Side-chain requirements of a minibinder for a bacterial Spo0A homolog

The surface covered by the binder is formed by helices of the target, together with neighbouring strands and a loop. It is rich in arginine and lysine, interspersed with small polar, acidic and aliphatic side chains. The target is a bacterial homolog of stage 0 sporulation protein A, and the binder is an 82-residue helical miniprotein. All structures and outcomes described here are computational predictions, untested by experiment.

Target sequence: MKTILIAEDDADLRMELKTLLEGEGYLVKEVDTYENTLERLLGTEADLLLLDINLPGLNGEELLRRFRREKQTPVIMLTSRTAEADEVLSMSYGADDYITKPYHPAILLLRIAAVFRRMNPANQNLFWGDLSVHPAKGVLTKGKQEVVLTKNEMIIFETLLSKAGQIVSRDELMTALWDNEKYVNDNALTVNISRLRSKLADLGCDGTIETRKKQGYILWNSEDI

Starting binder: SLTPAEDARLNRPLVAEFLAQFGWLKEAYEAGDREDFREIRAILRGFMDGLEGELPEFNRRNQRYLRRLIREGRRYIREHSQ

Folding the sequences together gives this model.
């Protein structure tokens, strides 16, 4: 169950947000926005922060900048402005998204879900021992070494990594590749696996992916190698 | 650039995978395991077809070696699929 912290001084809007978010199954916490707001934000555990850009006596963007010195909790800014400068400044200070008021409730819920989806381990930079996986950049790194993966190779590796130590069937891998806009038939799966192995070997990660006769493939846990 | 020996080893995982699948196919045939033979045959055929389409990406020495492996696999399948 995810906890959302609200820093909003408008009591009607705050209650509206609370009712909406609780209806979706979130826990909601509220912060007094008049005194010691930064300290209260830092002292309250949450999975996401909704932060008004305009609080009484406070610059919300400056508050975000100071918050980010201490915590990496996802932040969505609430703003009554659409000026590009405010958006750029908020994103520069580490906001994960912003929402202009007045907002449509469904849009707010979709943006919150998108932030939580981006924080899902499957969508973050991942690790396998000292190997770093960078899906957005399409690369694997180990120390100063880097190899570039194709989109299909990255999908295969992420799928294997998500089930490290377990067999992943050929059908499971084909399903993961099918959601890519490029269809990859079964003829290409084995070649893609072998190319991924070659790129892992270039990083000194030989023998990490094993073929399991008829069943599929397994990426062993880094500790088991 | 790579030496001929290094170039021949550039896709060592490809060759290792081919030999593993081919070995399992032979084992299934010798054991009379028709279901295993059919399933492994499909995997090896797909692998050989995919590899053949990518041959131009390899240097000439690797291409000749991989073509020989493909020919050997296809001949075995032809001779034992009756």

Initially, the binder's first helix lies across target S194, R197 and S198 and extends to T211 and K213. Its second helix meets target R170, T190, V191, R195 and K214. Each candidate is made from the running best and compared with it.

1. Mutating binder E to R at position 54 lowers predicted affinity. In the second helix, E54 forms a salt bridge with target R195, whereas the arginine candidate cannot be placed reliably on the target. Replacing an attractive charge pair with a repulsive one is the likely cause, and the starting design remains the running best.

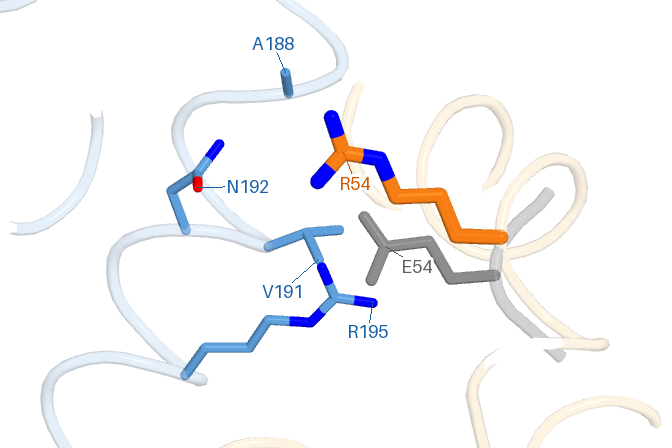
E to R at position 54 near target V191 and R195, with the old side chain in gray, the new one in orange and target residues in blue. Dashes in these pictures mark polar contacts in a single prediction; a bond that most other predictions lack is treated as absent in the text.

2. With L to F at position 14, predicted affinity is much higher. In the first helix, L14 rests against target S194, while F14 also reaches V191 and R195. The broad ring probably covers nonpolar surface that leucine leaves exposed, including the hydrocarbon portion of the arginine. This candidate becomes the running best.

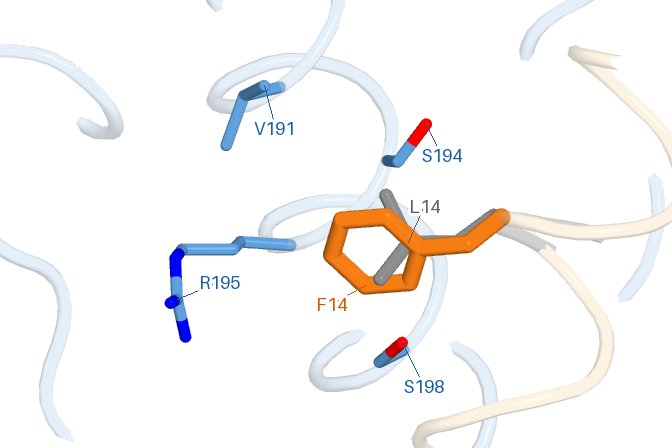
L to F at position 14, with target V191, S194, R195 and S198.

3. A change from D to R at position 36 gives far lower predicted affinity. D36, in the second helix, lies against target K214 and pairs with its charge. With arginine there, the binding arrangement becomes uncertain, plausibly because a positive group now confronts the lysine. Aspartate is retained.

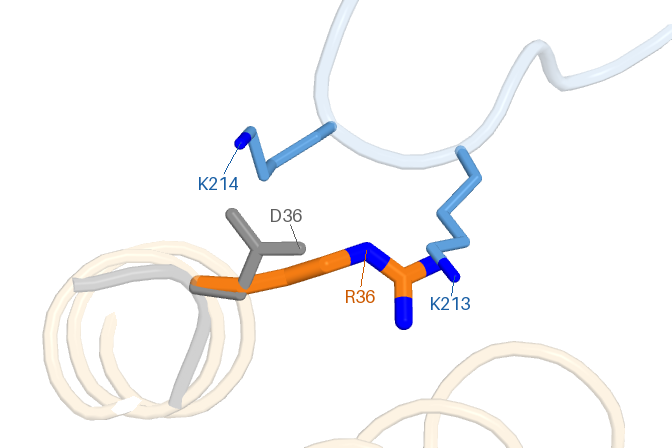
D to R at position 36, overlaid on the earlier design's pose beside target K213 and K214.

4. Predicted affinity is lower after mutation of F to M at position 14. Like the original leucine, methionine contacts target S194 but misses V191 and R195. The comparison suggests that hydrophobic character alone is insufficient and that the breadth of the ring matters. F14 stays.

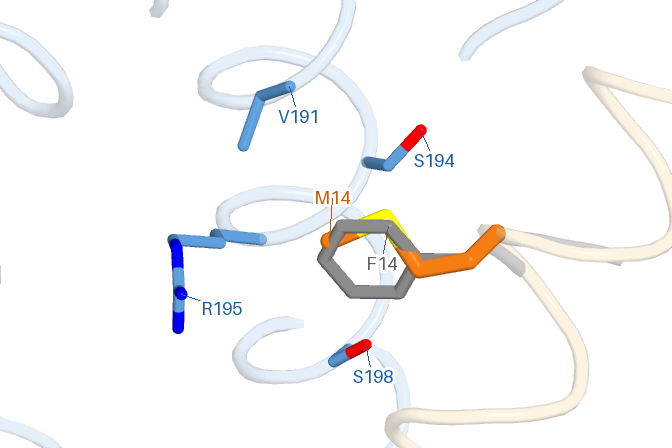
F to M at position 14, shown against target V191, S194, R195 and S198.

5. Exchanging W for R at position 24 makes predicted affinity much lower. The tryptophan, in the first helix, lies against target T211 and K213, and no dependable arrangement emerges for the arginine candidate. Both the loss of the ring and a positive charge beside K213 may contribute. The mutation is discarded.

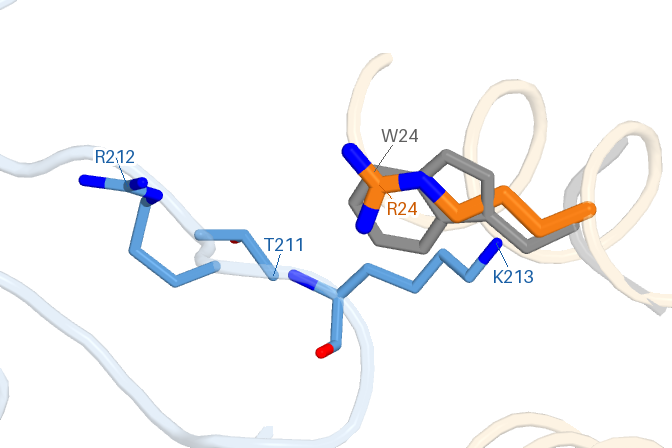
W to R at position 24, superimposed on the earlier design's pose with target T211, R212 and K213.

6. The mutation of Q to E at position 21 leaves predicted affinity essentially unchanged. Either side chain only grazes target T211 from the first helix. An added negative charge seems to offer little without a positive partner in contact, even on this basic surface. The running best keeps Q21.

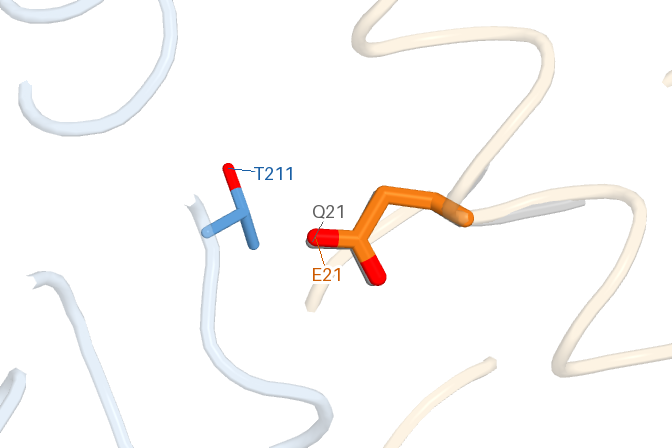
Q to E at position 21, next to target T211.

7. This candidate combines R to L at position 9, R to Y at position 12 and G to S at position 46, and its predicted affinity is about the same. In the first helix, position 9 loses a backbone hydrogen bond to target S198, and position 12 trades marginal contact with D206 for marginal contact with S198. In the second, where glycine only brushes target N187, S46 hydrogen-bonds to D186, including its backbone. Binder L51 also gains contact with target V191. Gains and losses may cancel, but the individual effects cannot be separated, and none of the mutations is kept.

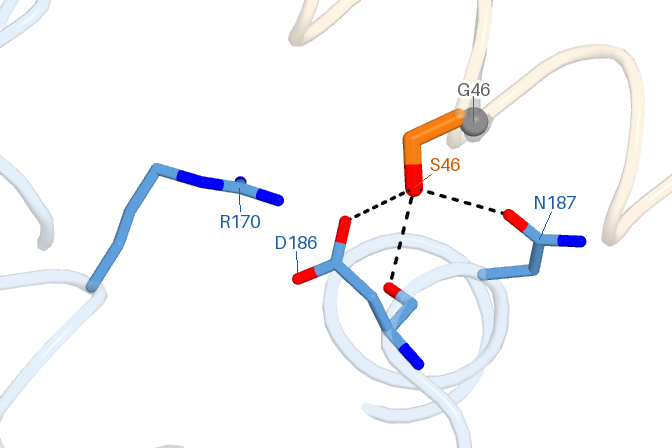
G to S at position 46, with target R170, D186 and N187.

8. Replacing P with A at position 13 yields higher predicted affinity. Proline touches target S194, R197 and S198, whereas alanine retains only S198. Nearby, binder R9 settles against target A201 and D202, although binder E6 approaches the like charge of D202. Alanine suits a helix better than proline and may let the first helix seat more favorably despite the smaller direct contact. The candidate is the new running best.

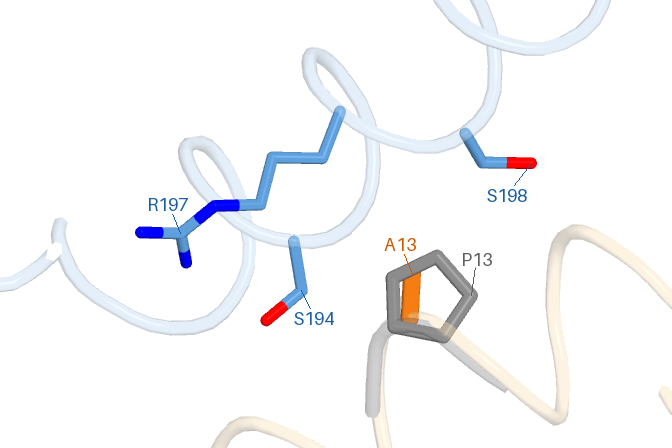
P to A at position 13, facing target S194, R197 and S198.

9. Predicted affinity is far lower with E to T at position 17. From the first helix, E17 forms a salt bridge with target R197, hydrogen-bonds to T211 and lies against T190 and T211. Threonine replaces all of this with a hydrogen bond to S194. It presumably lacks both the reach and the charge this site requires, so E17 is preserved.

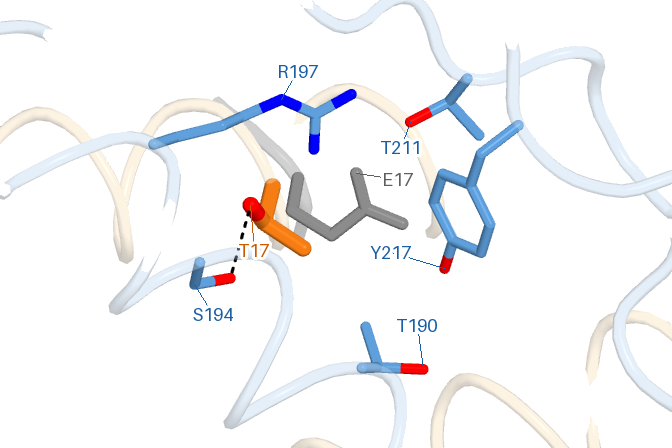
E to T at position 17, among target T190, S194, R197, T211 and Y217.

10. Substituting I with E at position 43 also leads to much lower predicted affinity. I43, in the second helix, rests against target R170. Glutamate only skims R170 and K214, forming no salt bridge, and binder F47 loses contact with target V191. The arginine appears to serve here as a packing surface rather than a charge partner. Isoleucine remains.

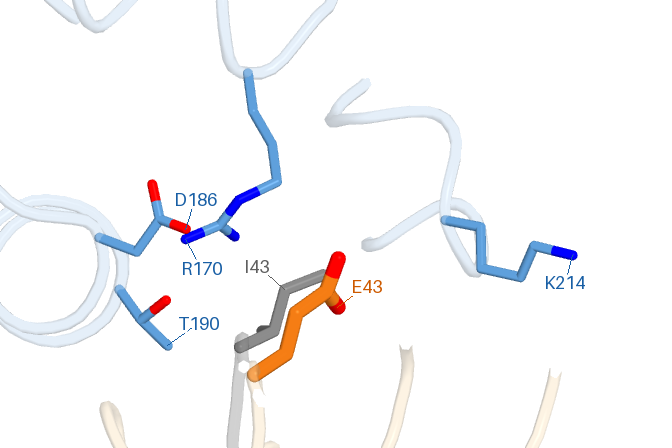
I to E at position 43, with target R170, D186, T190 and K214.

11. For L to N at position 10, predicted affinity is lower. Both residues lie against target S198 and share a backbone hydrogen bond with it, and asparagine adds another hydrogen bond. The contacts alone therefore do not explain the decline; the cost of removing water from the amide, or its weaker helix preference, may outweigh the gain. The running best is unchanged.

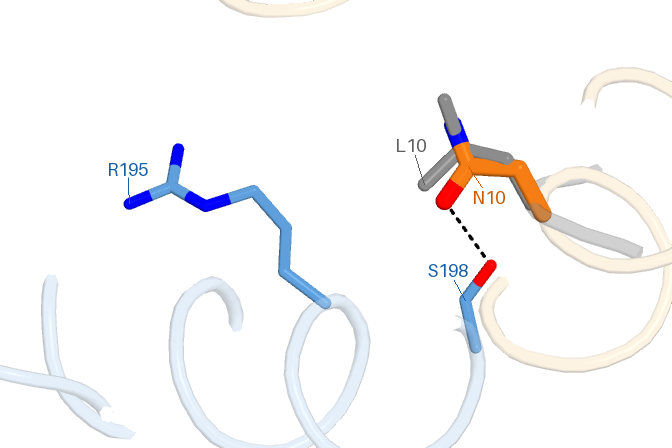
L to N at position 10, beside target R195 and S198.

12. Mutating L to F at position 10 results in far lower predicted affinity. Phenylalanine makes no persistent target contact, giving up leucine's interactions with S198. Elsewhere, binder E54 loses contact with target V191 and binder E27 gains a salt bridge with target K213. These distant changes suggest that the ring fits poorly and shifts the binder. L10 is kept.

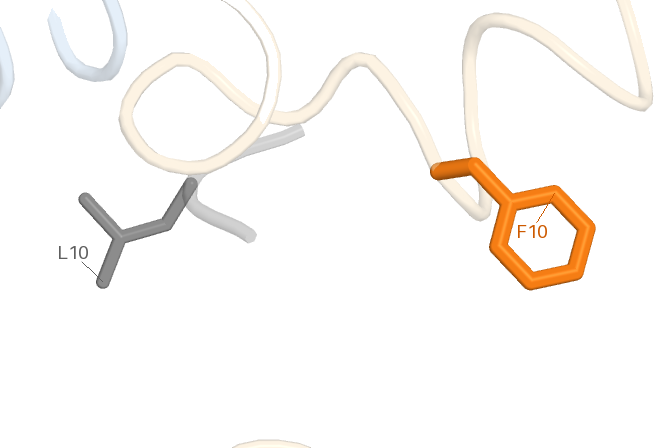
L to F at position 10, with the old binder laid onto the new pose and no target residue close enough to draw.

13. Changing F to L at position 58 brings higher predicted affinity. This loop position has no lasting target contact with either side chain, and binder A13 and F14 lose contact with target S198 and R195, respectively. The contacts do not account for the gain, which may arise within the binder itself. This candidate becomes the running best.

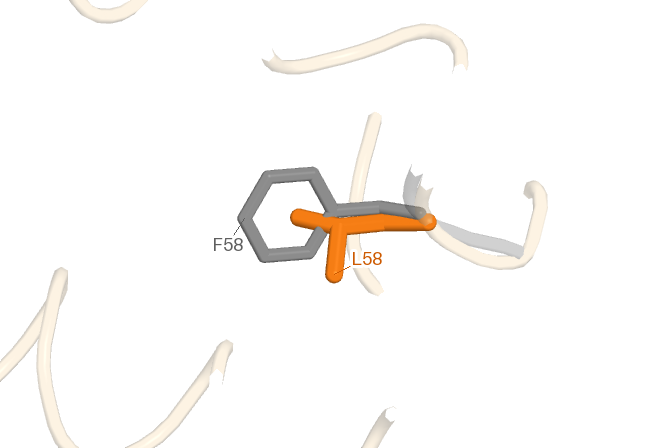
F to L at position 58, with no target residue near enough to be shown.

14. With W to Q at position 24, predicted affinity is much lower. Glutamine still touches target K213 but loses T211. Binder E17 also loses its hydrogen bond and packing with T211, and binder I40 parts from target K214, although F14 regains R195. Since neutral glutamine fares poorly as well as arginine, the large ring itself probably supports this end of the interface. W24 is retained.

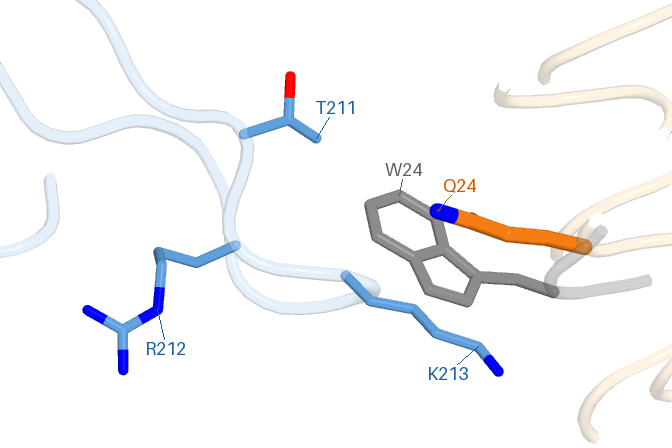
W to Q at position 24, alongside target T211, R212 and K213.

15. Together, A to L at position 20, M to A at position 48 and D to N at position 49 give higher predicted affinity. In the first helix, L20 reaches target T211, which alanine does not, and W24 gains contact with target R212. In the second, position 48 remains clear of the target and position 49 still only grazes N187. Fuller packing around T211 is a plausible explanation, but no mutation is tested alone. All three are carried forward.

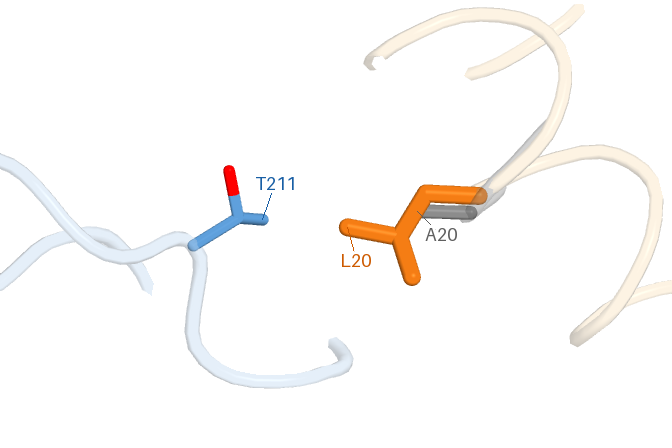
A to L at position 20, with target T211.

This last candidate is the best overall, with a confidently modelled interface and much higher predicted affinity than the starting design. It carries A13, F14, L20, A48, N49 and L58.

Final binder: SLTPAEDARLNRAFVAEFLLQFGWLKEAYEAGDREDFREIRAILRGFANGLEGELPELNRRNQRYLRRLIREGRRYIREHSQ

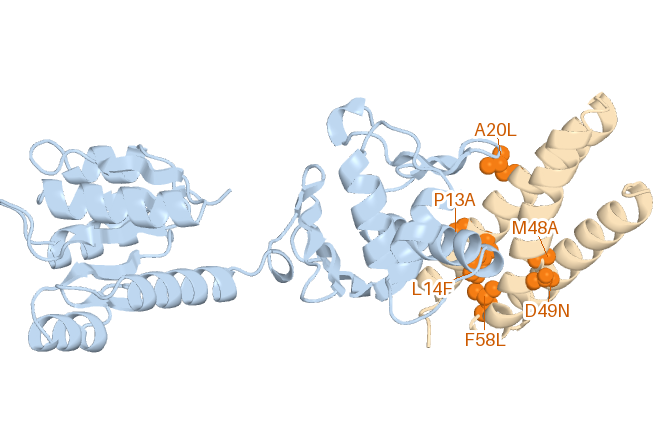
The final complex, with the target in pale blue, the binder in pale orange and side chains that differ from the start as orange spheres.

The predictions favor a binder that combines well-placed acidic residues with fitted nonpolar ones. Binder E17, D36 and E54 pair with target R197, K214 and R195, respectively, with E39 and E57 adding untested salt bridges to K214 and R195. Broad aromatic side chains are preferred at position 14, over target V191, S194 and R195, and at position 24, against T211 to K213. Aliphatic residues suit position 10 beside target S198 and position 43 against R170, while alanine is favored over proline at position 13. Binder F47 covers target T190 and V191, and L20 may usefully add packing at T211.

The models disfavor reversing the charge at positions 36 or 54, shortening and neutralizing E17, removing either favored ring, and placing phenylalanine at position 10. They also argue against trading fitted nonpolar residues for polar ones, even where a new hydrogen bond forms or an opposite charge lies nearby.